Biochemist: What surface does this minibinder cover on the UPF0758 protein YeeS from Gammaproteobacteria?

The target sequence is MTPGERSLIQRALKTLDRHLHEPGVAFTSTRAAREWLILNMAGLEREEFRVLYLNNQNQLIAGETLFTGTINRTEVHPREVIKRALYHNAAAVVLAHNHPSGEVTPSKADRLITERLVQALGLVDIRVPDHLIVGGNQVFSFAEHGLL

The 92-residue starting design is QKSKASMNRKIPRENLDGIFEILYLLALELIRQTVPGPDAEFYDEFKKLFDKRKKEYLKNPIITLATLEKFLEEMLETIHEMNKEYQAALNN

The predicted pose of the binder on its target:
Amino acid sequence: MTPGERSLIQRALKTLDRHLHEPGVAFTSTRAAREWLILNMAGLEREEFRVLYLNNQNQLIAGETLFTGTINRTEVHPREVIKRALYHNAAAVVLAHNHPSGEVTPSKADRLITERLVQALGLVDIRVPDHLIVGGNQVFSFAEHGLL
Amino acid sequence: QKSKASMNRKIPRENLDGIFEILYLLALELIRQTVPGPDAEFYDEFKKLFDKRKKEYLKNPIITLATLEKFLEEMLETIHEMNKEYQAALNN
Repeated sequence: MTPGERSLIQRALKTLDRHLHEPGVAFTSTRAAREWLILNMAGLEREEFRVLYLNNQNQLIAGETLFTGTINRTEVHPREVIKRALYHNAAAVVLAHNHPSGEVTPSKADRLITERLVQALGLVDIRVPDHLIVGGNQVFSFAEHGLL
Repeated sequence: QKSKASMNRKIPRENLDGIFEILYLLALELIRQTVPGPDAEFYDEFKKLFDKRKKEYLKNPIITLATLEKFLEEMLETIHEMNKEYQAALNN
């Protein structure tokens, strides 16, 4: 076990310990995805755009960071997202990125790239059930707010 | 100590499904960090092994954070063994 692997395991256990002190709260698949994203994207100093790849049973297959830096229409390329989704044999993808400020409200650019990706992935029969924005310990879901 | 007592507290069974989803996501991140370019077959095999070991662990009536730490360590060992076999196959 490398120091990096040990560090990741210990951070995950600390996150689980925190949530076990919230009585009556059950973990769900959506909550699991949010906790994984908080674990891996909280504290990033710059924006990263990540994709979670799902199979036909909505089970997570893989996750990748595809772009770094400010999210806009010119930096997030649908052909690269499609290429990676096909490589993983994904039936669906969950989009994710972080706001280093801790604010999770989607920008106009965030909404425009989301619409563009939904259209592009739809042409190859890949669903986009959500786009999640991570900021600090918060997650904003496009789907929960009617934006998907 | 305080962190040791927390590690031994029984986890309500209603929380275990979501917790194992988090553990599965973590295992996928470990694969991403340790296995160069795994194919779909690698992931499918890992999922089978993960689910099998999860089922064995869920037979335990008492599951704690210490139990989950041990489970994660076993999953990491599984990833390392699978990567060794995967790398050997790529070199043939």

Structural biologist: A largely hydrophobic, mostly helical one. Binder helix 2 lies against target L8, A12, L16, F27, A32 and W36, while helix 4 covers target M1, I9, L13 and L20. Target E5 and D17 offer hydrogen bonds. All the structures and shifts in binding here come from computation, with none measured in an experiment.

Biochemist: What happens in the first step, with the binder mutations I22M, L25I and L65R?

Structural biologist: Predicted affinity is about the same, so the start remains the running best. M22 keeps the isoleucine's contacts with target L16, F27 and A32 and adds E35, while I25 stays on target W36 and L60. R65 forms a salt bridge with target D17 but leaves L16, and binder S6 loses its hydrogen bond to D17. The gains and losses may cancel.

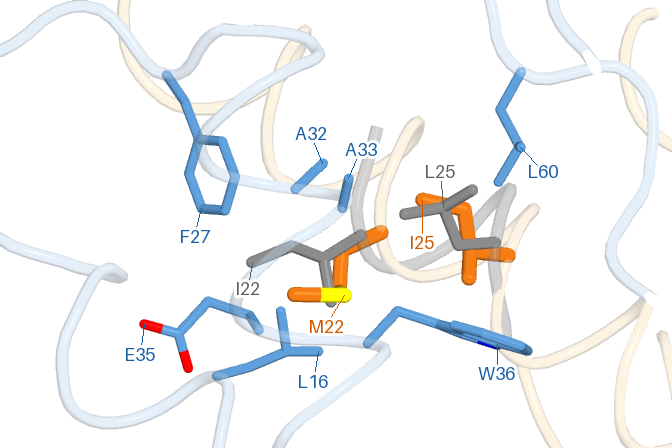
I22M and L25I near target L16, F27, A32 and W36, with old side chains gray, new ones orange and target residues blue. Here and below, any dashes link polar atoms that lie close in one sampled model; the text follows the consensus of the predictions, so the two can differ.

Biochemist: How about I19S with I22F?

Structural biologist: That variant is predicted to bind far more tightly and becomes the running best. Where I22 met target L16, F27 and A32, the phenylalanine also reaches A12, T15, E35, W36 and L39. S19 only grazes target L16 and F27, which I19 rested against. The ring probably fills a hydrophobic pocket well enough to outweigh that loss, though the two mutations are not separated.

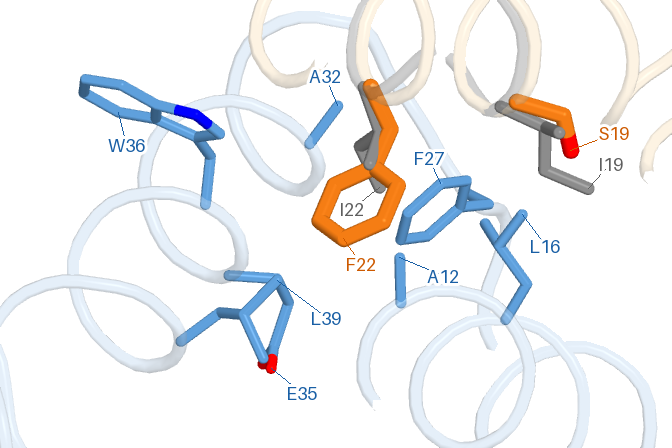
I22F and I19S among target A12, L16, F27, A32, W36 and L39.

Biochemist: And Q1S, S19I and L28Q on top of that?

Structural biologist: The design ranks higher, and all three carry forward. Isoleucine at binder position 19 restores the nonpolar contact with target L16 and F27. Q28 exchanges the leucine's contact with target L60 for a hydrogen bond to the G63 backbone, and binder E21 gains one to target S29. Any of these could contribute. Binder position 1 has no lasting contact before or after.

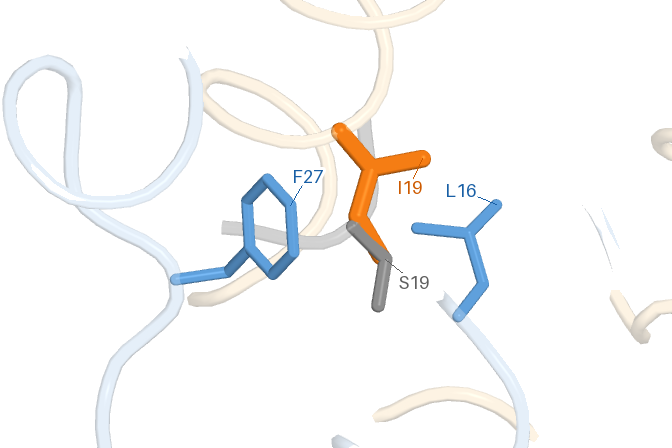
S19I beside target L16 and F27.

Biochemist: What do F22M, L30K and L65V do?

Structural biologist: Predicted affinity decreases sharply, and they are dropped. M22 loses the ring's contacts with target A12, W36 and L39. K30 keeps target E5 but leaves L8. Where L65 lay against target L16, D17 and L20, the shorter valine merely brushes L13 and L20. All three reduce hydrophobic contact, so they may share the blame.

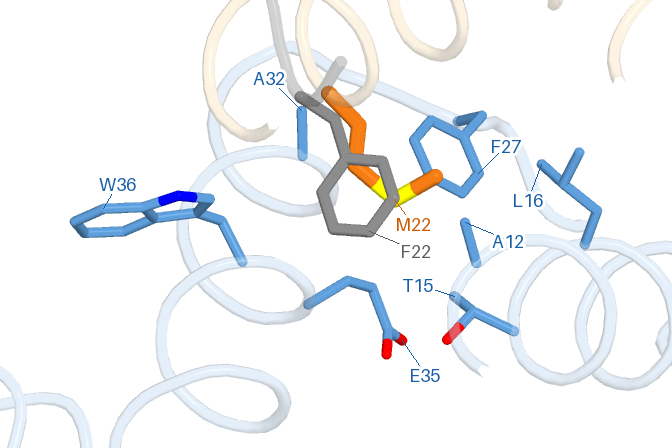
F22M with target A12, T15, L16, F27, A32 and W36.

Biochemist: What about P12S and Q28V?

Structural biologist: The ranking hardly moves, so the running best stands. V28 gives up the hydrogen bond to the target G63 backbone and leans on L60 and A62 instead, plausibly an even trade of polar for nonpolar contact. In the binder loop, P12 only skimmed target L20, so the serine has little to lose.

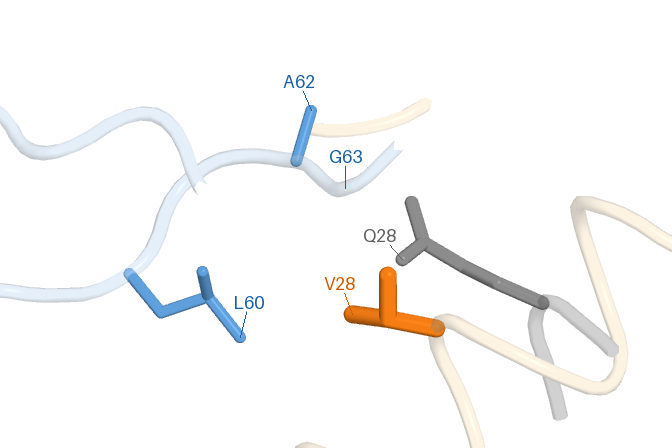
Q28V next to target L60, A62 and G63.

Biochemist: How does the pair L26V and L72V fare?

Structural biologist: It is predicted to bind better, and both valines stay. V26 in helix 2 still meets target L8 and A12, and V72 in helix 4 still meets target I9, which binder L30 now reaches too. Smaller side chains might let the helices settle closer, but such similar contacts don't really explain the gain.

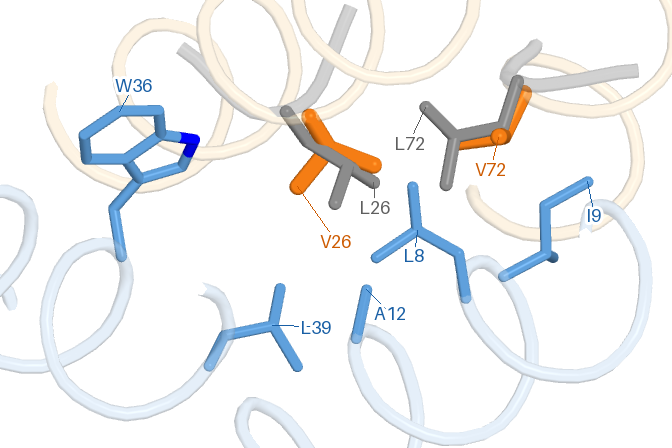
L26V and L72V with target L8, I9, A12, W36 and L39.

Biochemist: What follows from K2H, F22S and L25M?

Structural biologist: This variant ranks far lower and is set aside. It cannot be placed reliably on the target, so its contacts are unknown. Beforehand, binder K2 hydrogen-bonded to target Q10, L25 lay on target W36, and F22 filled the pocket. Putting a small polar serine in place of that ring is my main suspect.

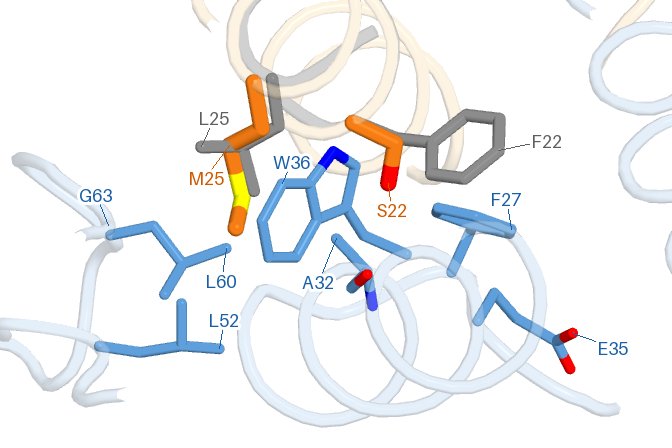
F22S and L25M, laid onto the earlier design's pose, near target F27, A32, W36 and L60.

Biochemist: And I19Y alone?

Structural biologist: It is predicted to bind more weakly, so I19 stays. The tyrosine keeps target L16 and F27 and adds L20. However, binder F22 loses target F27 and E35, and binder N15 loses its hydrogen bond to the F27 backbone. The bulkier side chain seems to gain its own contact at its neighbours' expense.

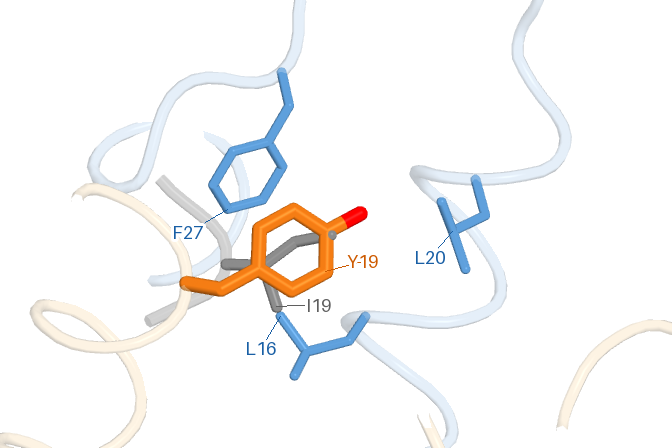
I19Y beside target L16, L20 and F27.

Biochemist: What of I19K, L25F and V72F together?

Structural biologist: Predicted binding is far worse, and none is kept. The binder shifts on the target. K19 leaves target F27 and hydrogen-bonds to the H19 backbone, while binder N15 also loses F27. F25 touches target W36 and L60 without the leucine's backbone hydrogen bond to W36, and F72 stays on target I9. A charge at a nonpolar site and extra bulk elsewhere could both disturb the fit.

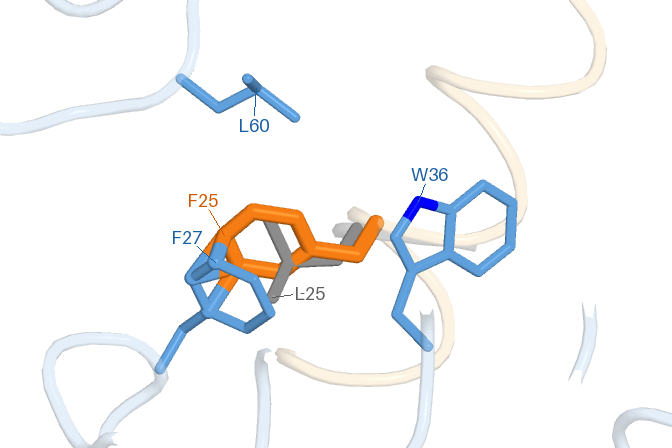
L25F near target F27, W36 and L60, with the old binder laid onto the new pose.

Biochemist: In helix 4, what do E69V and H80F do?

Structural biologist: They rank lower, leaving the running best unchanged. V69 still touches target L13 but cannot make the glutamate's hydrogen bond to Q10. F80 loses the histidine's hydrogen bond to target E5 and finds no stable partner. Polar groups appear to suit these sites, although this step cannot say which matters more.

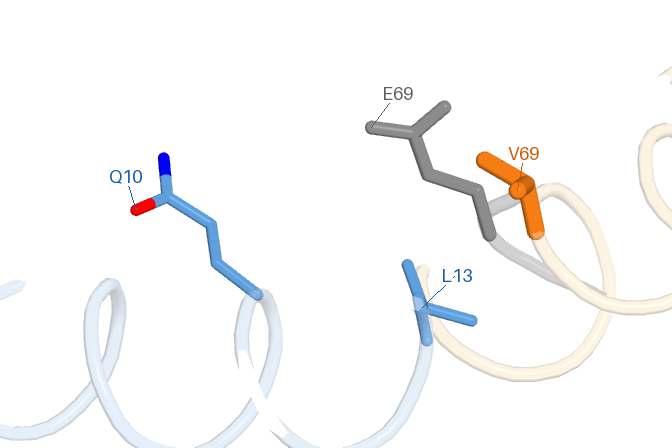
E69V with target Q10 and L13.

Biochemist: How do S6N and F22W compare?

Structural biologist: The pair is predicted to bind much more weakly and is discarded. N6 loses the serine's hydrogen bond to target D17. W22 touches the same target residues as the phenylalanine, so the contacts leave the size of the drop unexplained. The larger ring may fit the pocket awkwardly, but its effect is not isolated.

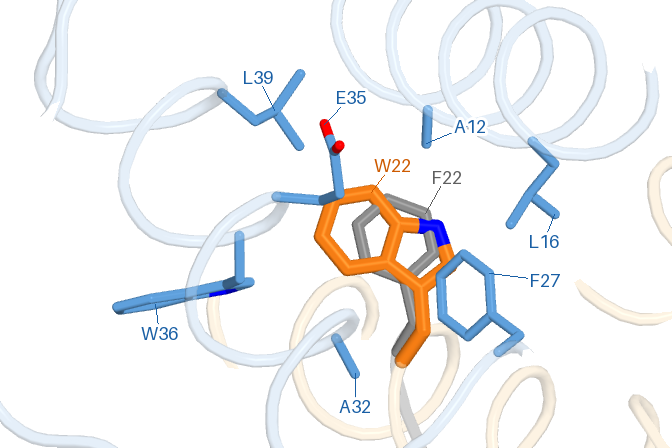
F22W among target A12, L16, F27, A32, W36 and L39.

Biochemist: What happens with E21I and L25F?

Structural biologist: Predicted affinity decreases, so neither carries forward. I21 touches target S29 and A32 but lacks the glutamate's hydrogen bond to S29. F25 spreads over target A33, W36 and L60, while the backbone hydrogen bond to W36 disappears. The added nonpolar contact apparently fails to repay the lost bonds.

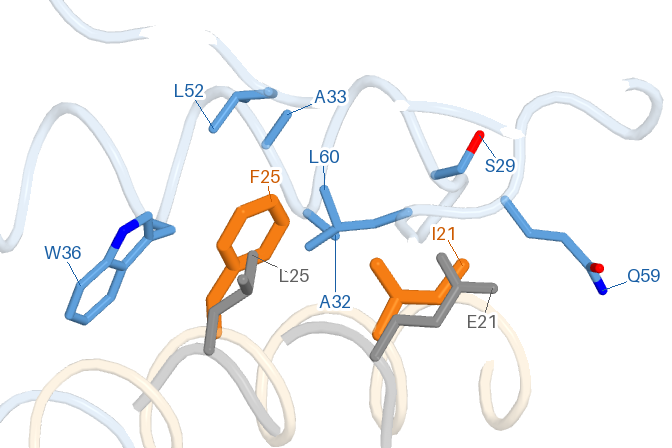
L25F and E21I near target S29, A32, A33, W36 and L60.

Biochemist: And P12I with E21S?

Structural biologist: That ranks lower than the running best, which stays. I12 sits against target L20 more fully than the proline did, but S21 scarcely reaches target S29 and no longer hydrogen-bonds to it. Binder S6 also loses its bond to target D17. Serine is polar, but may be too short to stand in for glutamate.

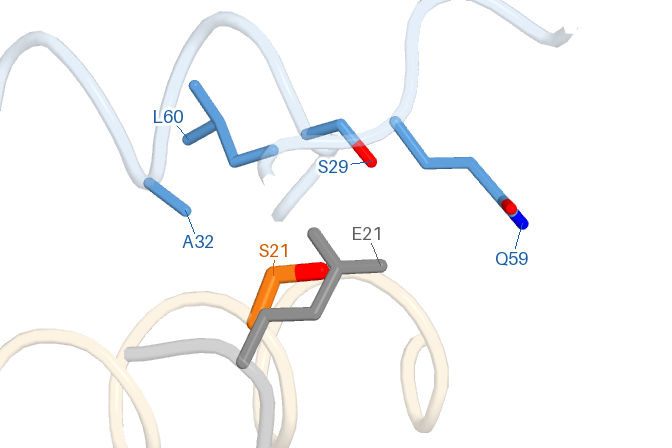
E21S with target S29, A32, Q59 and L60.

Biochemist: What about N15Q and E21Q?

Structural biologist: The variant is predicted to bind worse and is not kept. Q21 preserves the hydrogen bond to target S29. Q15 loses the asparagine's bond to the target F27 backbone and only glances off H19, V25 and F27. An extra methylene probably misplaces the amide, though removing the charge at binder position 21 could also count.

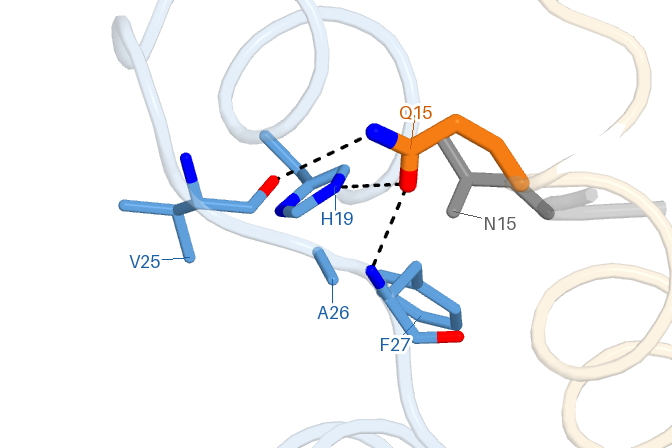
N15Q beside target H19, V25, A26 and F27.

Biochemist: What does A40D do in helix 3?

Structural biologist: Predicted affinity increases greatly, making this the running best. The alanine had no persistent target contact. The aspartate forms a salt bridge with target R84 and rests against Y87, and binder D44 gains a hydrogen bond to that tyrosine. Binder Y24 and L25 also pick up target A62 and L52, respectively. This single mutation appears to anchor another helix, outweighing any repulsion from nearby target E64.

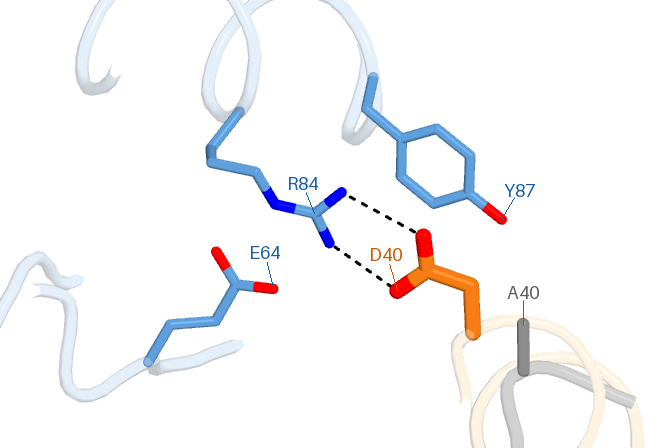
A40D with target E64, R84 and Y87.

Biochemist: How about N15A and D40P?

Structural biologist: They rank far lower, so N15 and D40 remain. A15 cannot make the side-chain hydrogen bond to the target F27 backbone. P40 still touches target Y87, but the R84 salt bridge goes, as does binder D44's bond to Y87. Losing both polar anchors likely explains it, and proline may also strain the helix.

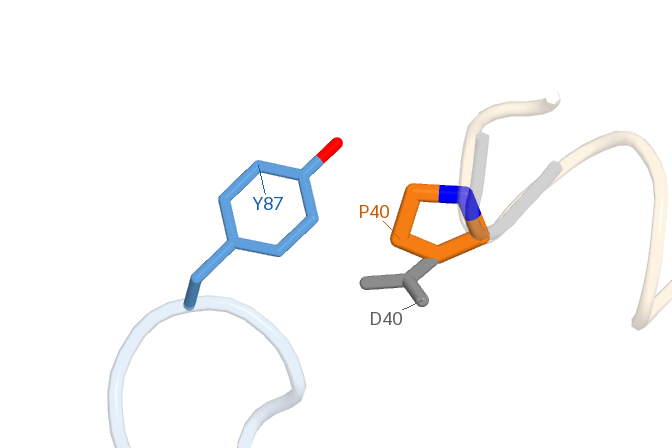
D40P beside target Y87, with the old binder laid onto the new pose.

Biochemist: And K2Q with G18M?

Structural biologist: Predicted binding is essentially unchanged, and the running best holds. Q2 reaches target K14 and D17, whereas the lysine has no regular partner in this design. M18 lies on target F27, T28 and S29, a stretch the glycine hardly met. Yet binder N15 no longer packs against F27, and binder Y24 leaves target A62, perhaps offsetting the gains.

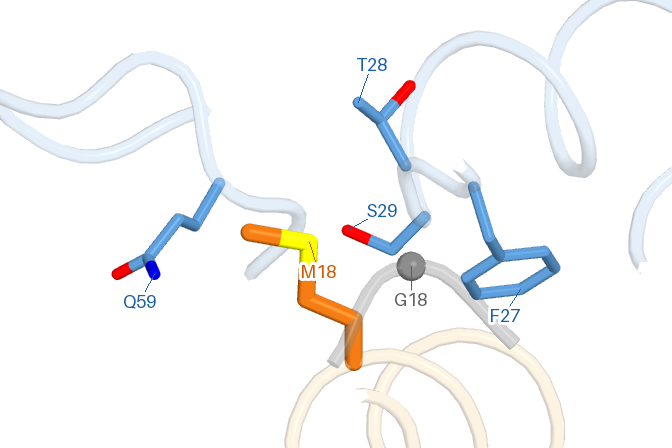
G18M near target F27, T28, S29 and Q59.

Biochemist: What comes of E21Y, F22A and Q33N?

Structural biologist: The design is predicted to bind far worse and is dropped. Its placement is too uncertain to read new contacts from. Binder E21 had hydrogen-bonded to target S29 and the L60 backbone, while binder Q33 made only faint contact. Alanine presumably leaves the pocket around binder position 22 mostly empty, and replacing the glutamate may add to the cost.

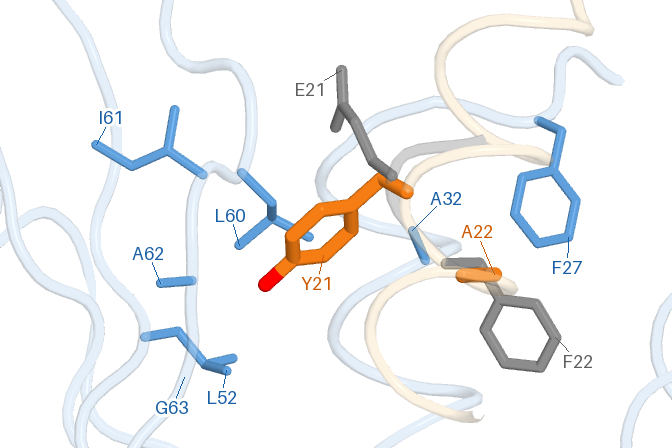
F22A and E21Y, laid onto the earlier design's pose, near target F27, A32, L52 and L60.

Biochemist: What about F22H and L76I?

Structural biologist: Predicted affinity decreases steeply, and neither is kept. H22 hydrogen-bonds to the target A32 backbone but loses the phenylalanine's contacts with A12, T15 and L16. I76 trades target M1 for I9, and binder T34 loses its bond to target E5. A smaller, polar ring seems a poor match for this pocket, though I76 may contribute.

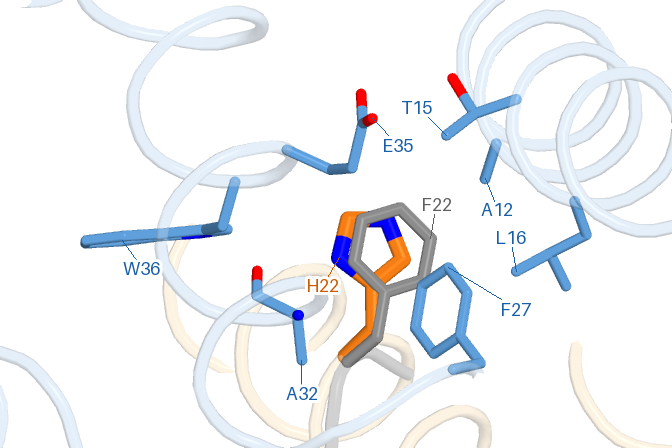
F22H among target A12, T15, L16, F27, A32 and W36.

Biochemist: Which design is best overall?

Structural biologist: The one carrying I22F, Q1S, L28Q, L26V, L72V and A40D, with position 19 back at isoleucine. It ranks far higher than the start, and its interface is predicted with confidence.

Its sequence is SKSKASMNRKIPRENLDGIFEFLYLVAQELIRQTVPGPDDEFYDEFKKLFDKRKKEYLKNPIITLATLEKFVEEMLETIHEMNKEYQAALNN

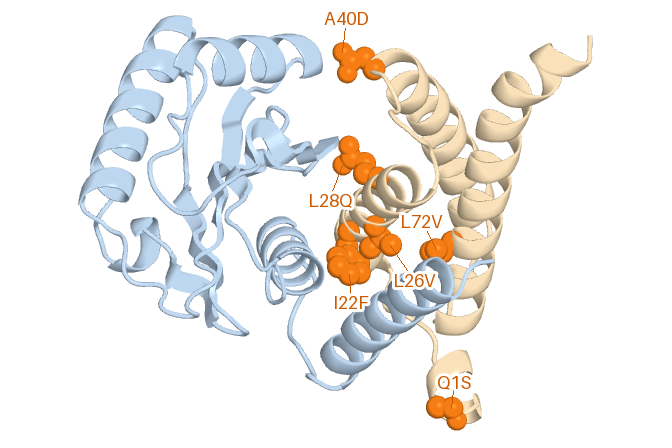
The whole final complex, with the target pale blue, the binder pale orange and side chains that differ from the start as orange spheres.

Biochemist: So what does this target want from a binder?

Structural biologist: The predictions favor a closely fitted hydrophobic centre on helix 2: phenylalanine at binder position 22, between target L16, F27, A32 and W36, flanked by isoleucine at 19 and leucine at 25. Valines at binder positions 26 and 72, judged as a pair, suit the patch around target L8, I9 and A12.

Around that centre they favor polar side chains with suitable reach. The clearest case is aspartate at binder position 40, facing target R84 and Y87. Combined mutations also support binder N15 at the target F27 backbone, E21 at target S29, S6 at target D17, and keeping E69 and H80 on helix 4. Binder position 28 appears to accept glutamine or valine.

They disfavor tyrosine at binder position 19, and combinations that put lysine there, put phenylalanine at 25 or strip away the polar anchors. Above all, they favor keeping F22: every variant that replaces it, whether with something smaller, larger or more polar, ranks far lower, though each carries other mutations too.